Client: The target is a DinB family protein from Chitinophagaceae: MKITQLIAAHLQEAFEGNNWSDVNVKDTLDGITFRQATHVTNASPNTIAALLYHMTFYNKAIKQRLQGIEPEISAANGFDLQPITSEHDWVQLKKNAFDTVNELASAIRDFPDERLPEESPVGKGSFYKKLQGVIEHNYYHLGQIVILKNLIKKSQVD

The starting minibinder is: HYQPSPQEDAEQIAYARQVLTKMARELGVGEDEVDRLVGLMQQDTPEAHEALLARVQELIPKLKNSEIIRLGYRLAQIIAIRKVDAEAARQ

This is the structural model for those sequences.
Amino acid sequence: MKITQLIAAHLQEAFEGNNWSDVNVKDTLDGITFRQATHVTNASPNTIAALLYHMTFYNKAIKQRLQGIEPEISAANGFDLQPITSEHDWVQLKKNAFDTVNELASAIRDFPDERLPEESPVGKGSFYKKLQGVIEHNYYHLGQIVILKNLIKKSQVD
Amino acid sequence: HYQPSPQEDAEQIAYARQVLTKMARELGVGEDEVDRLVGLMQQDTPEAHEALLARVQELIPKLKNSEIIRLGYRLAQIIAIRKVDAEAARQ
Repeated sequence: MKITQLIAAHLQEAFEGNNWSDVNVKDTLDGITFRQATHVTNASPNTIAALLYHMTFYNKAIKQRLQGIEPEISAANGFDLQPITSEHDWVQLKKNAFDTVNELASAIRDFPDERLPEESPVGKGSFYKKLQGVIEHNYYHLGQIVILKNLIKKSQVD
Repeated sequence: HYQPSPQEDAEQIAYARQVLTKMARELGVGEDEVDRLVGLMQQDTPEAHEALLARVQELIPKLKNSEIIRLGYRLAQIIAIRKVDAEAARQ
């Protein structure tokens, strides 16, 4: 069994299926409307939509690094989501998020296990460290999305 | 069916004013431009919200501070939703 297969499966569990956190992106976003996804709360300067976009930005960046392409990371740092003003816009953002993580998972599965300890060309740290980092990054922001969802749901009840 | 409270609306407006001021300061724009932008924010028409959104989006690419850039995009989202809400209220 390849280590990269285990890493890819671990990443995909954050988005769909069972994992140790008992939360995934698909189930968390189920039933969230574009108005809820774009609502700004007192808890964070970020919305659910902005966080999903930011996660997608870095999933794409890591995929590019595995393919030998240096990603462009501007001063916006993946927070340059254009306004979401319809359910269609929101559906497209979600589709792009899932397409991107699955493309990253495929790139991880194709990456040679032997290269995991190698220092990546751009940063300090191994490819293995960067891949674990992207999984951590997705779970960190998923946790923020869960909190925002709970706050938004409580506001509607109250 | 989500509807924010009047306090949440007031906080979003105050936040928007703060972000507009930071953006204008970073770009060196005068207080008359800031006053105009705040005035558009306070108007309750889709046309005013559209004009403000267009201006904010024009300014964001000129910023260099990552925190202000992020806040600018958040402001653009708030303004865009206010435009949608104002249009819905007219119908």

Consultant: All structures and binding effects here are predictions rather than measurements, and may be mistaken.

Client: What happens with the binder substitution N65D?

Consultant: N65 sits in a loop, without lasting target contact. The substitution is predicted to be severely damaging, leaving no reliable bound arrangement. The added negative charge may be unwelcome, but the contacts don't explain it.

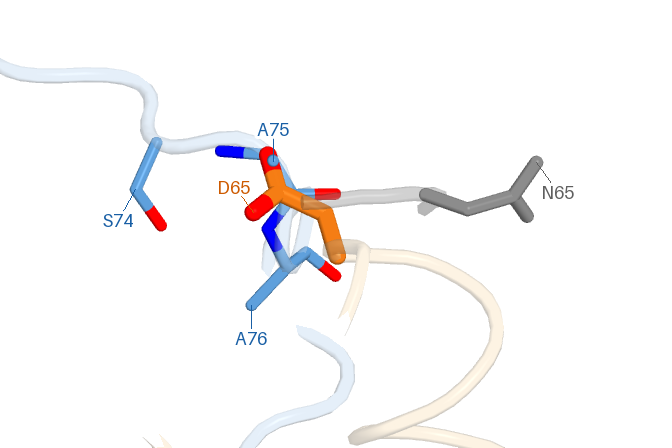
N65D near target S74, A75 and A76, with the old side chain gray, the new one orange and target residues blue. In every panel, a dashed line is a polar contact in that particular model; only those that persist from model to model count as bonds in the text.

Client: And K64R+I69V+R70E+A76S?

Consultant: Loop residue K64 grazes target A75. On binder helix 4, I69 rests against target A75 and A76, R70 meets target F79, and the binder's A76 brushes target P83. This design comes out far behind in the prediction and cannot be placed confidently. Reversing the charge at 70 is a plausible cause, though not isolated.

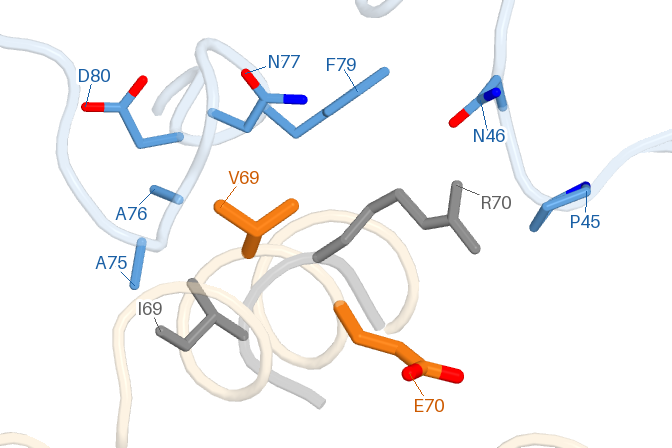
I69V+R70E with target P45, A75, A76 and F79.

Client: How about V29L+K64M+V84S?

Consultant: V29, in a loop, has no regular target partner, K64 grazes target A75, and V84 on helix 4 contacts target T85. This is a better predicted binder and becomes the baseline. L29 stays unengaged, M64 still grazes, and S84 lets go of T85. Binder I81 picks up that contact, and binder S66 hydrogen bonds to the backbone of target A75. Meanwhile binder Y2 loses target Q156, and binder E11 loses its hydrogen bond to target N42. The binder may be settling differently, with no single substitution clearly responsible.

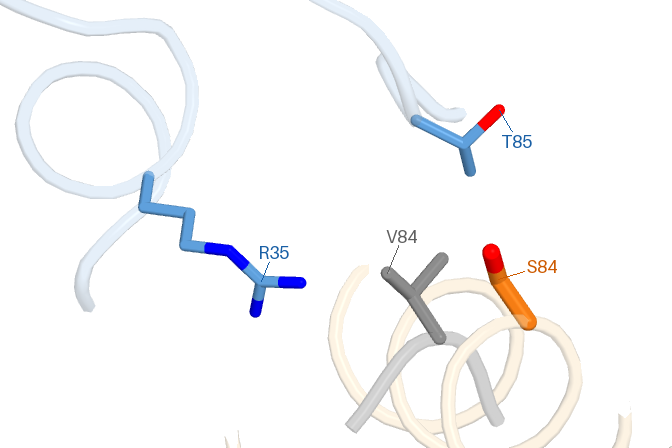
V84S with target R35 and T85.

Client: What does R70W+L71I+A80I+I81L do?

Consultant: These helix 4 residues touch, respectively, target F79, P45, P83, and the pair F34 and T85. The design is a much poorer predicted binder, with no dependable placement. Extra bulk at 70 and 80 may crowd the interface, and altered branching at 71 and 81 could also spoil the fit.

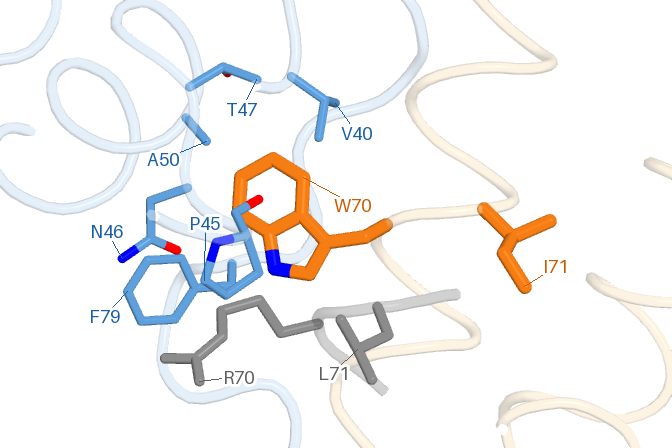
R70W+L71I with target V40, P45, N46 and F79.

Client: And M64K+S66T+I69V+Y73R?

Consultant: M64 skims target A75, S66 bonds to that residue's backbone, I69 covers target A75 and A76, and Y73 lies against target F79 and D80. Together the substitutions are predicted to be very damaging, and the docking becomes uncertain. Exchanging the ring at 73 for a flexible, charged chain may remove useful packing.

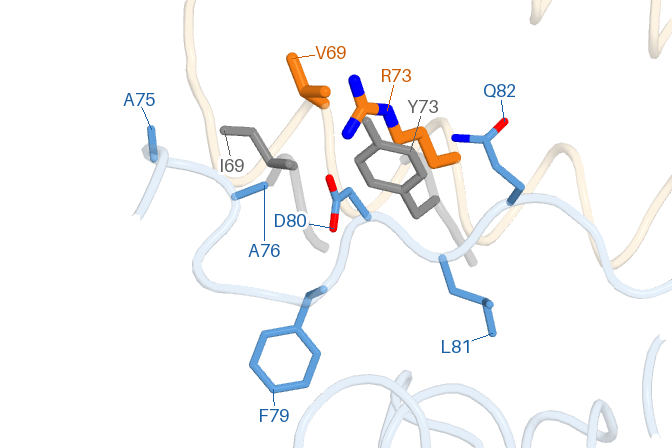
Y73R+I69V with target A75, A76, F79 and D80.

Client: What about Q57E+Y73F+I81T?

Consultant: Q57 on helix 3 just reaches target Q82 and P83, Y73 meets target F79 and D80, and I81 leans on target F34 and T85. The prediction puts this far behind, without a trustworthy complex. A smaller, polar threonine may cover the target's F34 ring poorly, although the other substitutions could contribute.

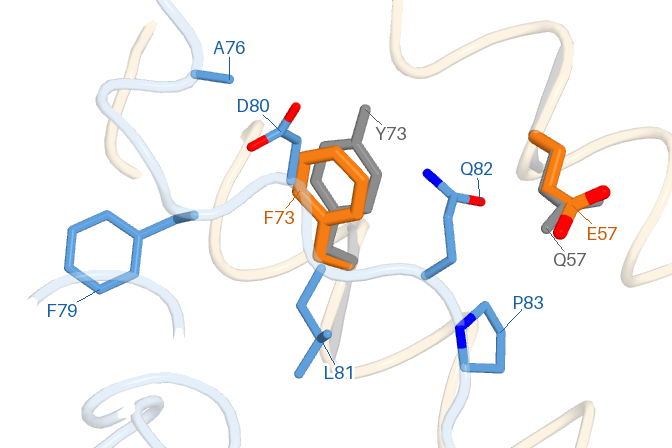
Y73F+Q57E with target F79, D80, Q82 and P83.

Client: How does I69V+Y73F+A76W fare?

Consultant: I69 contacts target A75 and A76, Y73 contacts target F79 and D80, and binder A76 brushes target P83. The combination is predicted to be tolerated, and the baseline stays. V69 keeps only target A76 and F73 only target D80, while W76 spreads over target Q82 and P83. Binder S66 loses its hydrogen bond, and binder I81 loses target F34. The tryptophan's broad surface may offset those losses.

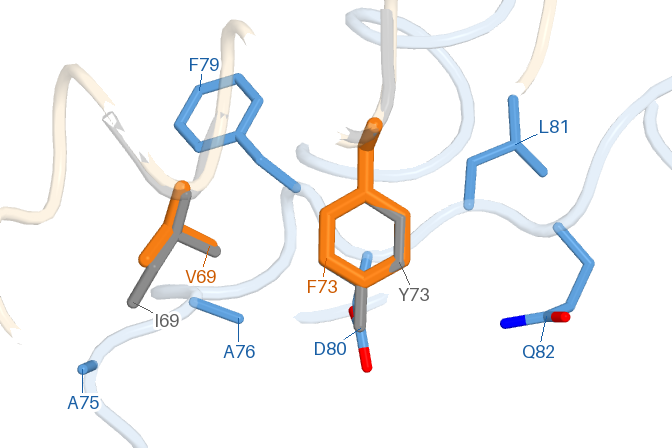
Y73F+I69V with target A75, A76, F79 and D80.

Client: What about Q77N alone?

Consultant: Q77 on helix 4 nestles among target T38, P83 and I84, hydrogen bonding to the I84 backbone. The substitution is predicted to be advantageous and joins the baseline. N77 preserves all those contacts, and binder R70 gains target P45. Asparagine offers the same amide on a chain one carbon shorter, which may let the helix sit more snugly.

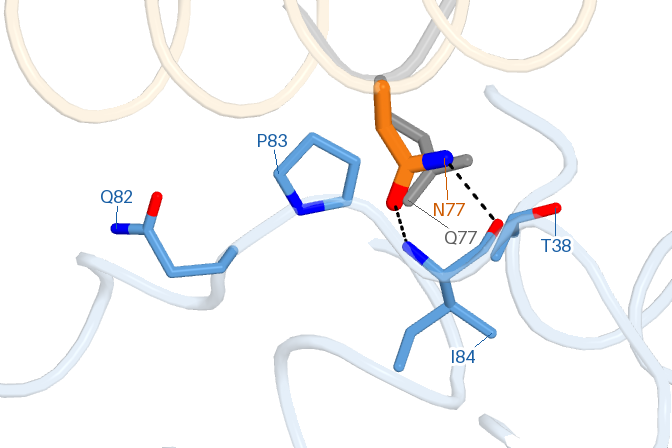
Q77N with target T38, P83 and I84.

Client: And R70L+Y73A+A76D+A80S?

Consultant: R70 lies along target P45 and F79, and Y73 meets target D80. Binder A80 sits against target P83, which binder A76 only skims. This comes out far behind in the prediction, with no clear binding mode. Removing the ring and putting polar groups beside the target's proline probably sacrifices nonpolar packing.

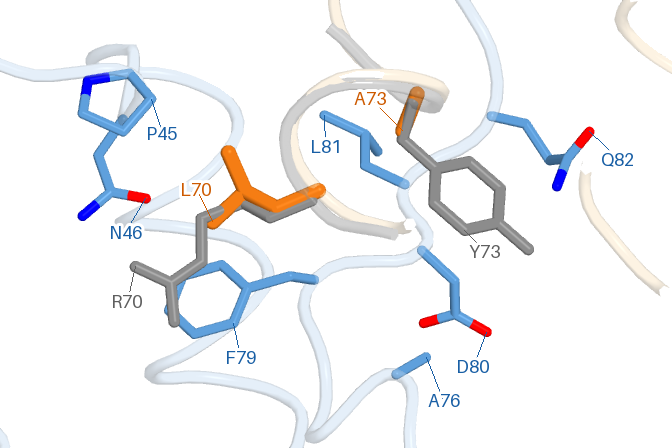
R70L+Y73A with target P45, F79 and D80.

Client: What follows from Y2H+Q7D+M41L+R74N?

Consultant: Loop residue Y2 rests on target R35, while Q7 and M41, in helices 1 and 2, lack steady target partners. R74 on helix 4 touches target P45 and A50 and bonds to the backbone of target F79. The design comes out level in the prediction and is not kept. H2 retains target R35, and D7 and L41 remain unengaged. N74 meets target V40 and bonds to the backbone of target P45, while binder S66 loses its bond. One backbone anchor at 74 seems to replace another.

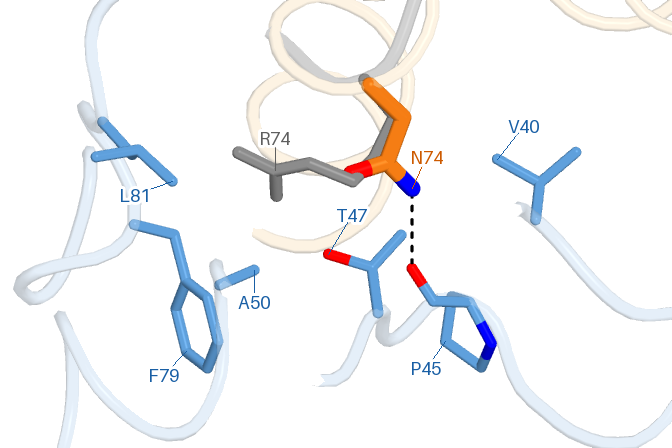
R74N with target V40, P45, A50 and F79.

Client: And H49Y+L71Q+R74N+S84T?

Consultant: H49 on helix 3 and S84 make no persistent target contact, and L71 touches target P45. R74 again holds target P45, A50 and the F79 backbone. This design comes out ahead in the prediction and becomes the baseline. N74 contacts target V40 and bonds to the target's P45 backbone, Q71 and T84 graze target P45 and T85 respectively, and Y49 stays unengaged. Binder E67 gains target P45 and binder Y73 regains target F79, though binder S66 loses its bond. Since R74N also appears in a level design, the benefit probably depends on the accompanying substitutions.

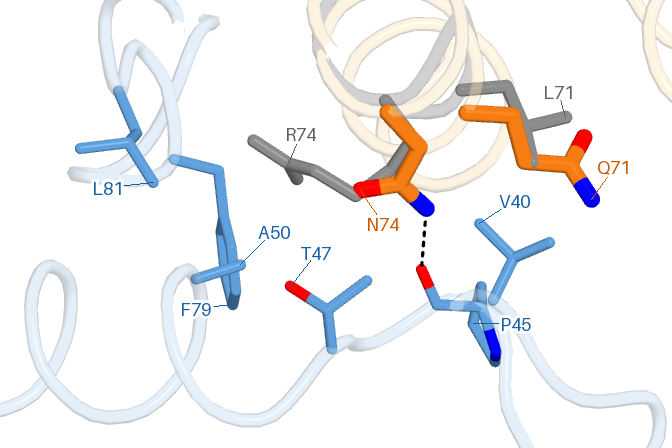
R74N+L71Q with target V40, P45, A50 and F79.

Client: How about Y2R+E67Y+R70H?

Consultant: Y2 rests on target R35, and E67 on target P45. R70 contacts target F79 and hydrogen bonds to target N46. The result is a far poorer predicted binder. R2 puts positive charge beside target R35, Y67 disengages, and H70 touches target P45, N46 and F79 without the hydrogen bond. Charge repulsion and the lost interactions could each contribute.

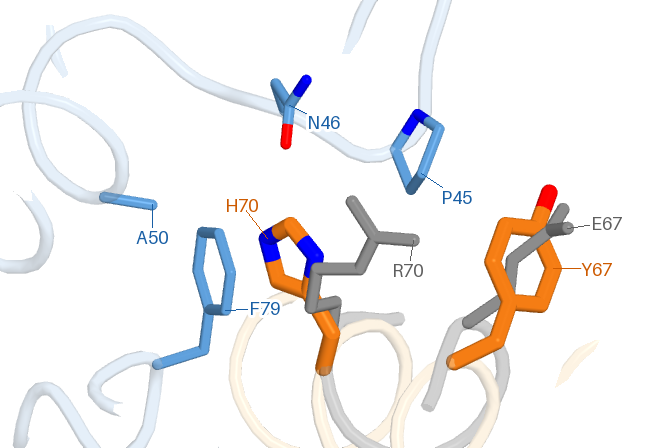
R70H+E67Y with target P45, N46 and F79.

Client: What does I68V do?

Consultant: I68 is on helix 4 but has no sustained target contact. Valine is predicted to be tolerated, leaving the baseline unchanged. It is equally unengaged, so trimming one carbon probably matters little to the interface.

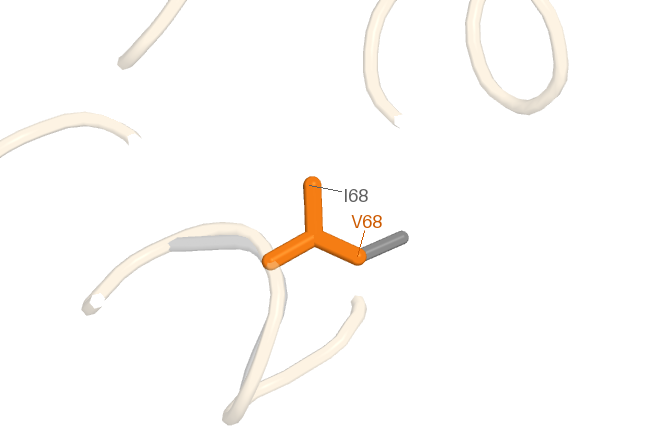
I68V, with no target residue near enough to draw.

Client: And L63I+I78V+I81R+D85S?

Consultant: Loop residue L63 brushes target A75. On helix 4, I78 covers target V40, I81 meets target F34 and T85, and D85 forms a salt bridge with target R35. This is predicted to be highly damaging, and no convincing complex emerges. Removing an acid while adding arginine near the target's R35 may turn attraction into repulsion.

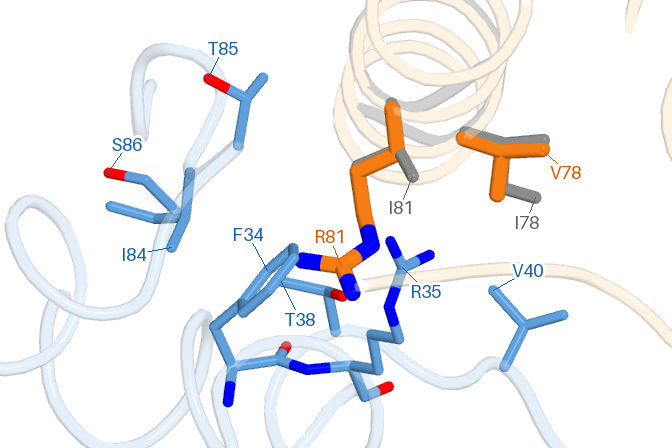
I81R+I78V with target F34, R35, V40 and T85.

Client: What about M64K+I68V+G72A+I78V?

Consultant: Of these, only I78 consistently touches the target, at V40. The design is a comparable predicted binder and is not carried forward. V78 keeps that contact, and the other three contribute at most K64's light touch on target A75. Binder N74 trades target V40 for T47, while binder Q71 and I81 gain target P45 and T38 respectively. A smaller nonpolar side chain apparently suffices at 78.

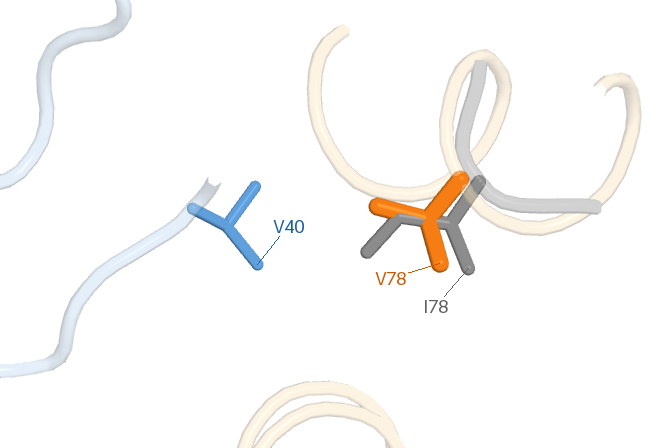
I78V with target V40.

Client: How does Y2Q+E67K+Y73K+N77S fare?

Consultant: Y2 touches target R35, E67 target P45, and Y73 target F79 and D80. N77 fits among target T38, P83 and I84, with its backbone hydrogen bond. The design falls far behind in the prediction, its position unresolved. Serine may be too short for that bond, and the lysines remove a ring and reverse a charge, but these effects cannot be separated.

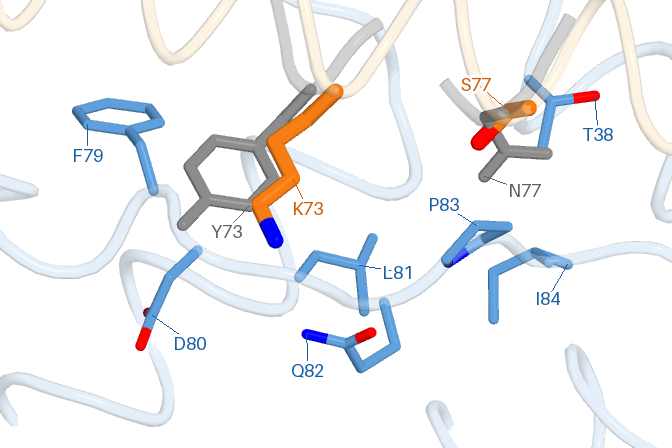
Y73K+N77S with target T38, F79, D80, P83 and I84.

Client: And I78R?

Consultant: I78 supplies nonpolar contact with target V40. Arginine is predicted to be damaging. It hydrogen bonds to the backbone of target T38, but both it and binder N74 leave target V40. The new bond apparently does not repay the lost packing.

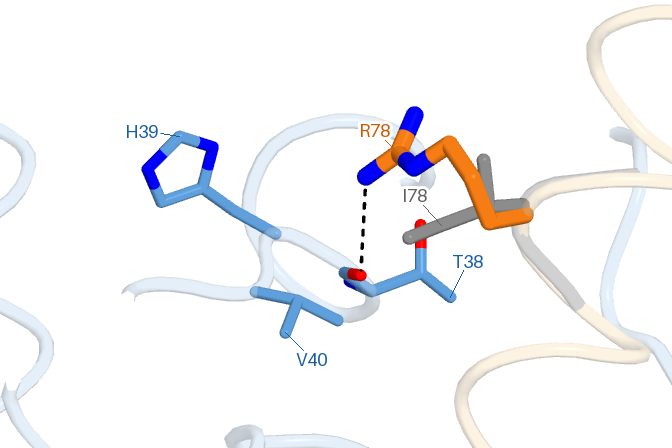
I78R with target T38, H39 and V40.

Client: What about Y15N?

Consultant: Y15 reaches from helix 1 onto target V40. This design is a poorer predicted binder. N15 only skims that valine and binder N74 loses it, although binder Q71 and I81 gain target P45 and T38. The large ring probably provides cover that a small amide cannot.

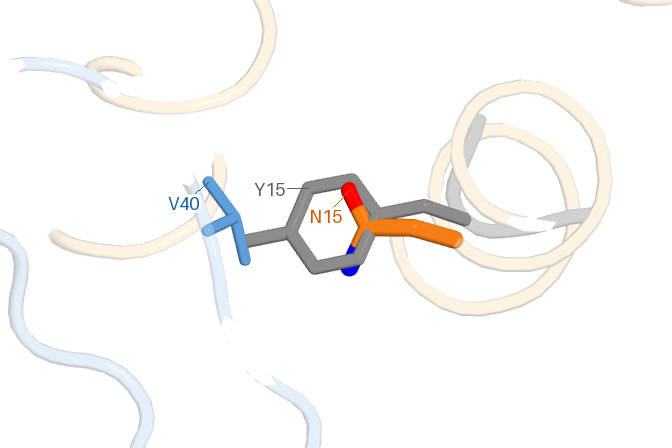
Y15N with target V40.

Client: Which design is best overall?

Consultant: The one carrying V29L+H49Y+K64M+L71Q+R74N+Q77N+V84T is a far better predicted binder than the start, with a confidently modelled interface. Its sequence is: HYQPSPQEDAEQIAYARQVLTKMARELGLGEDEVDRLVGLMQQDTPEAYEALLARVQELIPKLMNSEIIRQGYNLANIIAIRKTDAEAARQ

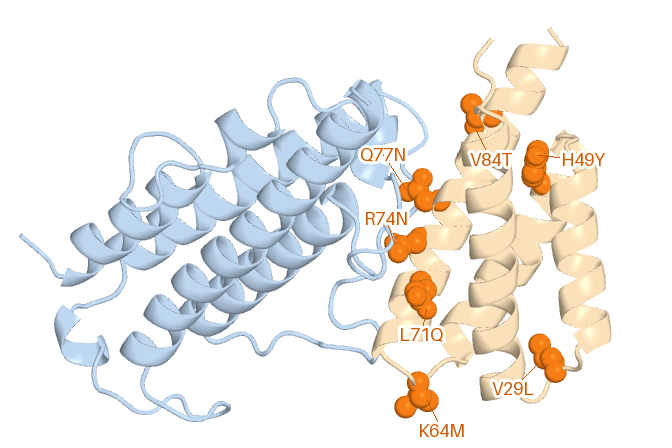
The whole final complex, with the target pale blue, the binder pale orange and side chains differing from the start as orange spheres.

Client: What does this target want from a binder?

Consultant: The predictions favor an interface carried by binder helix 4, with nonpolar side chains at 69 against target A75 and A76, at 78 against target V40, and at 81 against target F34 and T85. They also favor alanine at 80 beside target P83, an aromatic ring at 73 near target F79 and D80, and tyrosine at 15 over target V40.

The favored polar anchors are binder N77 and N74, bonding to the target backbone at I84 and P45, binder R70 bonding to target N46, and binder D85 pairing with target R35. Only Q77N is isolated as a predicted gain.

The predictions argue against aspartate at 65, arginine at 78 and asparagine at 15. Less certainly, because those substitutions come in groups, they disfavor positive charge near target R35, replacing binder R70 or I81, and losing the ring at 73.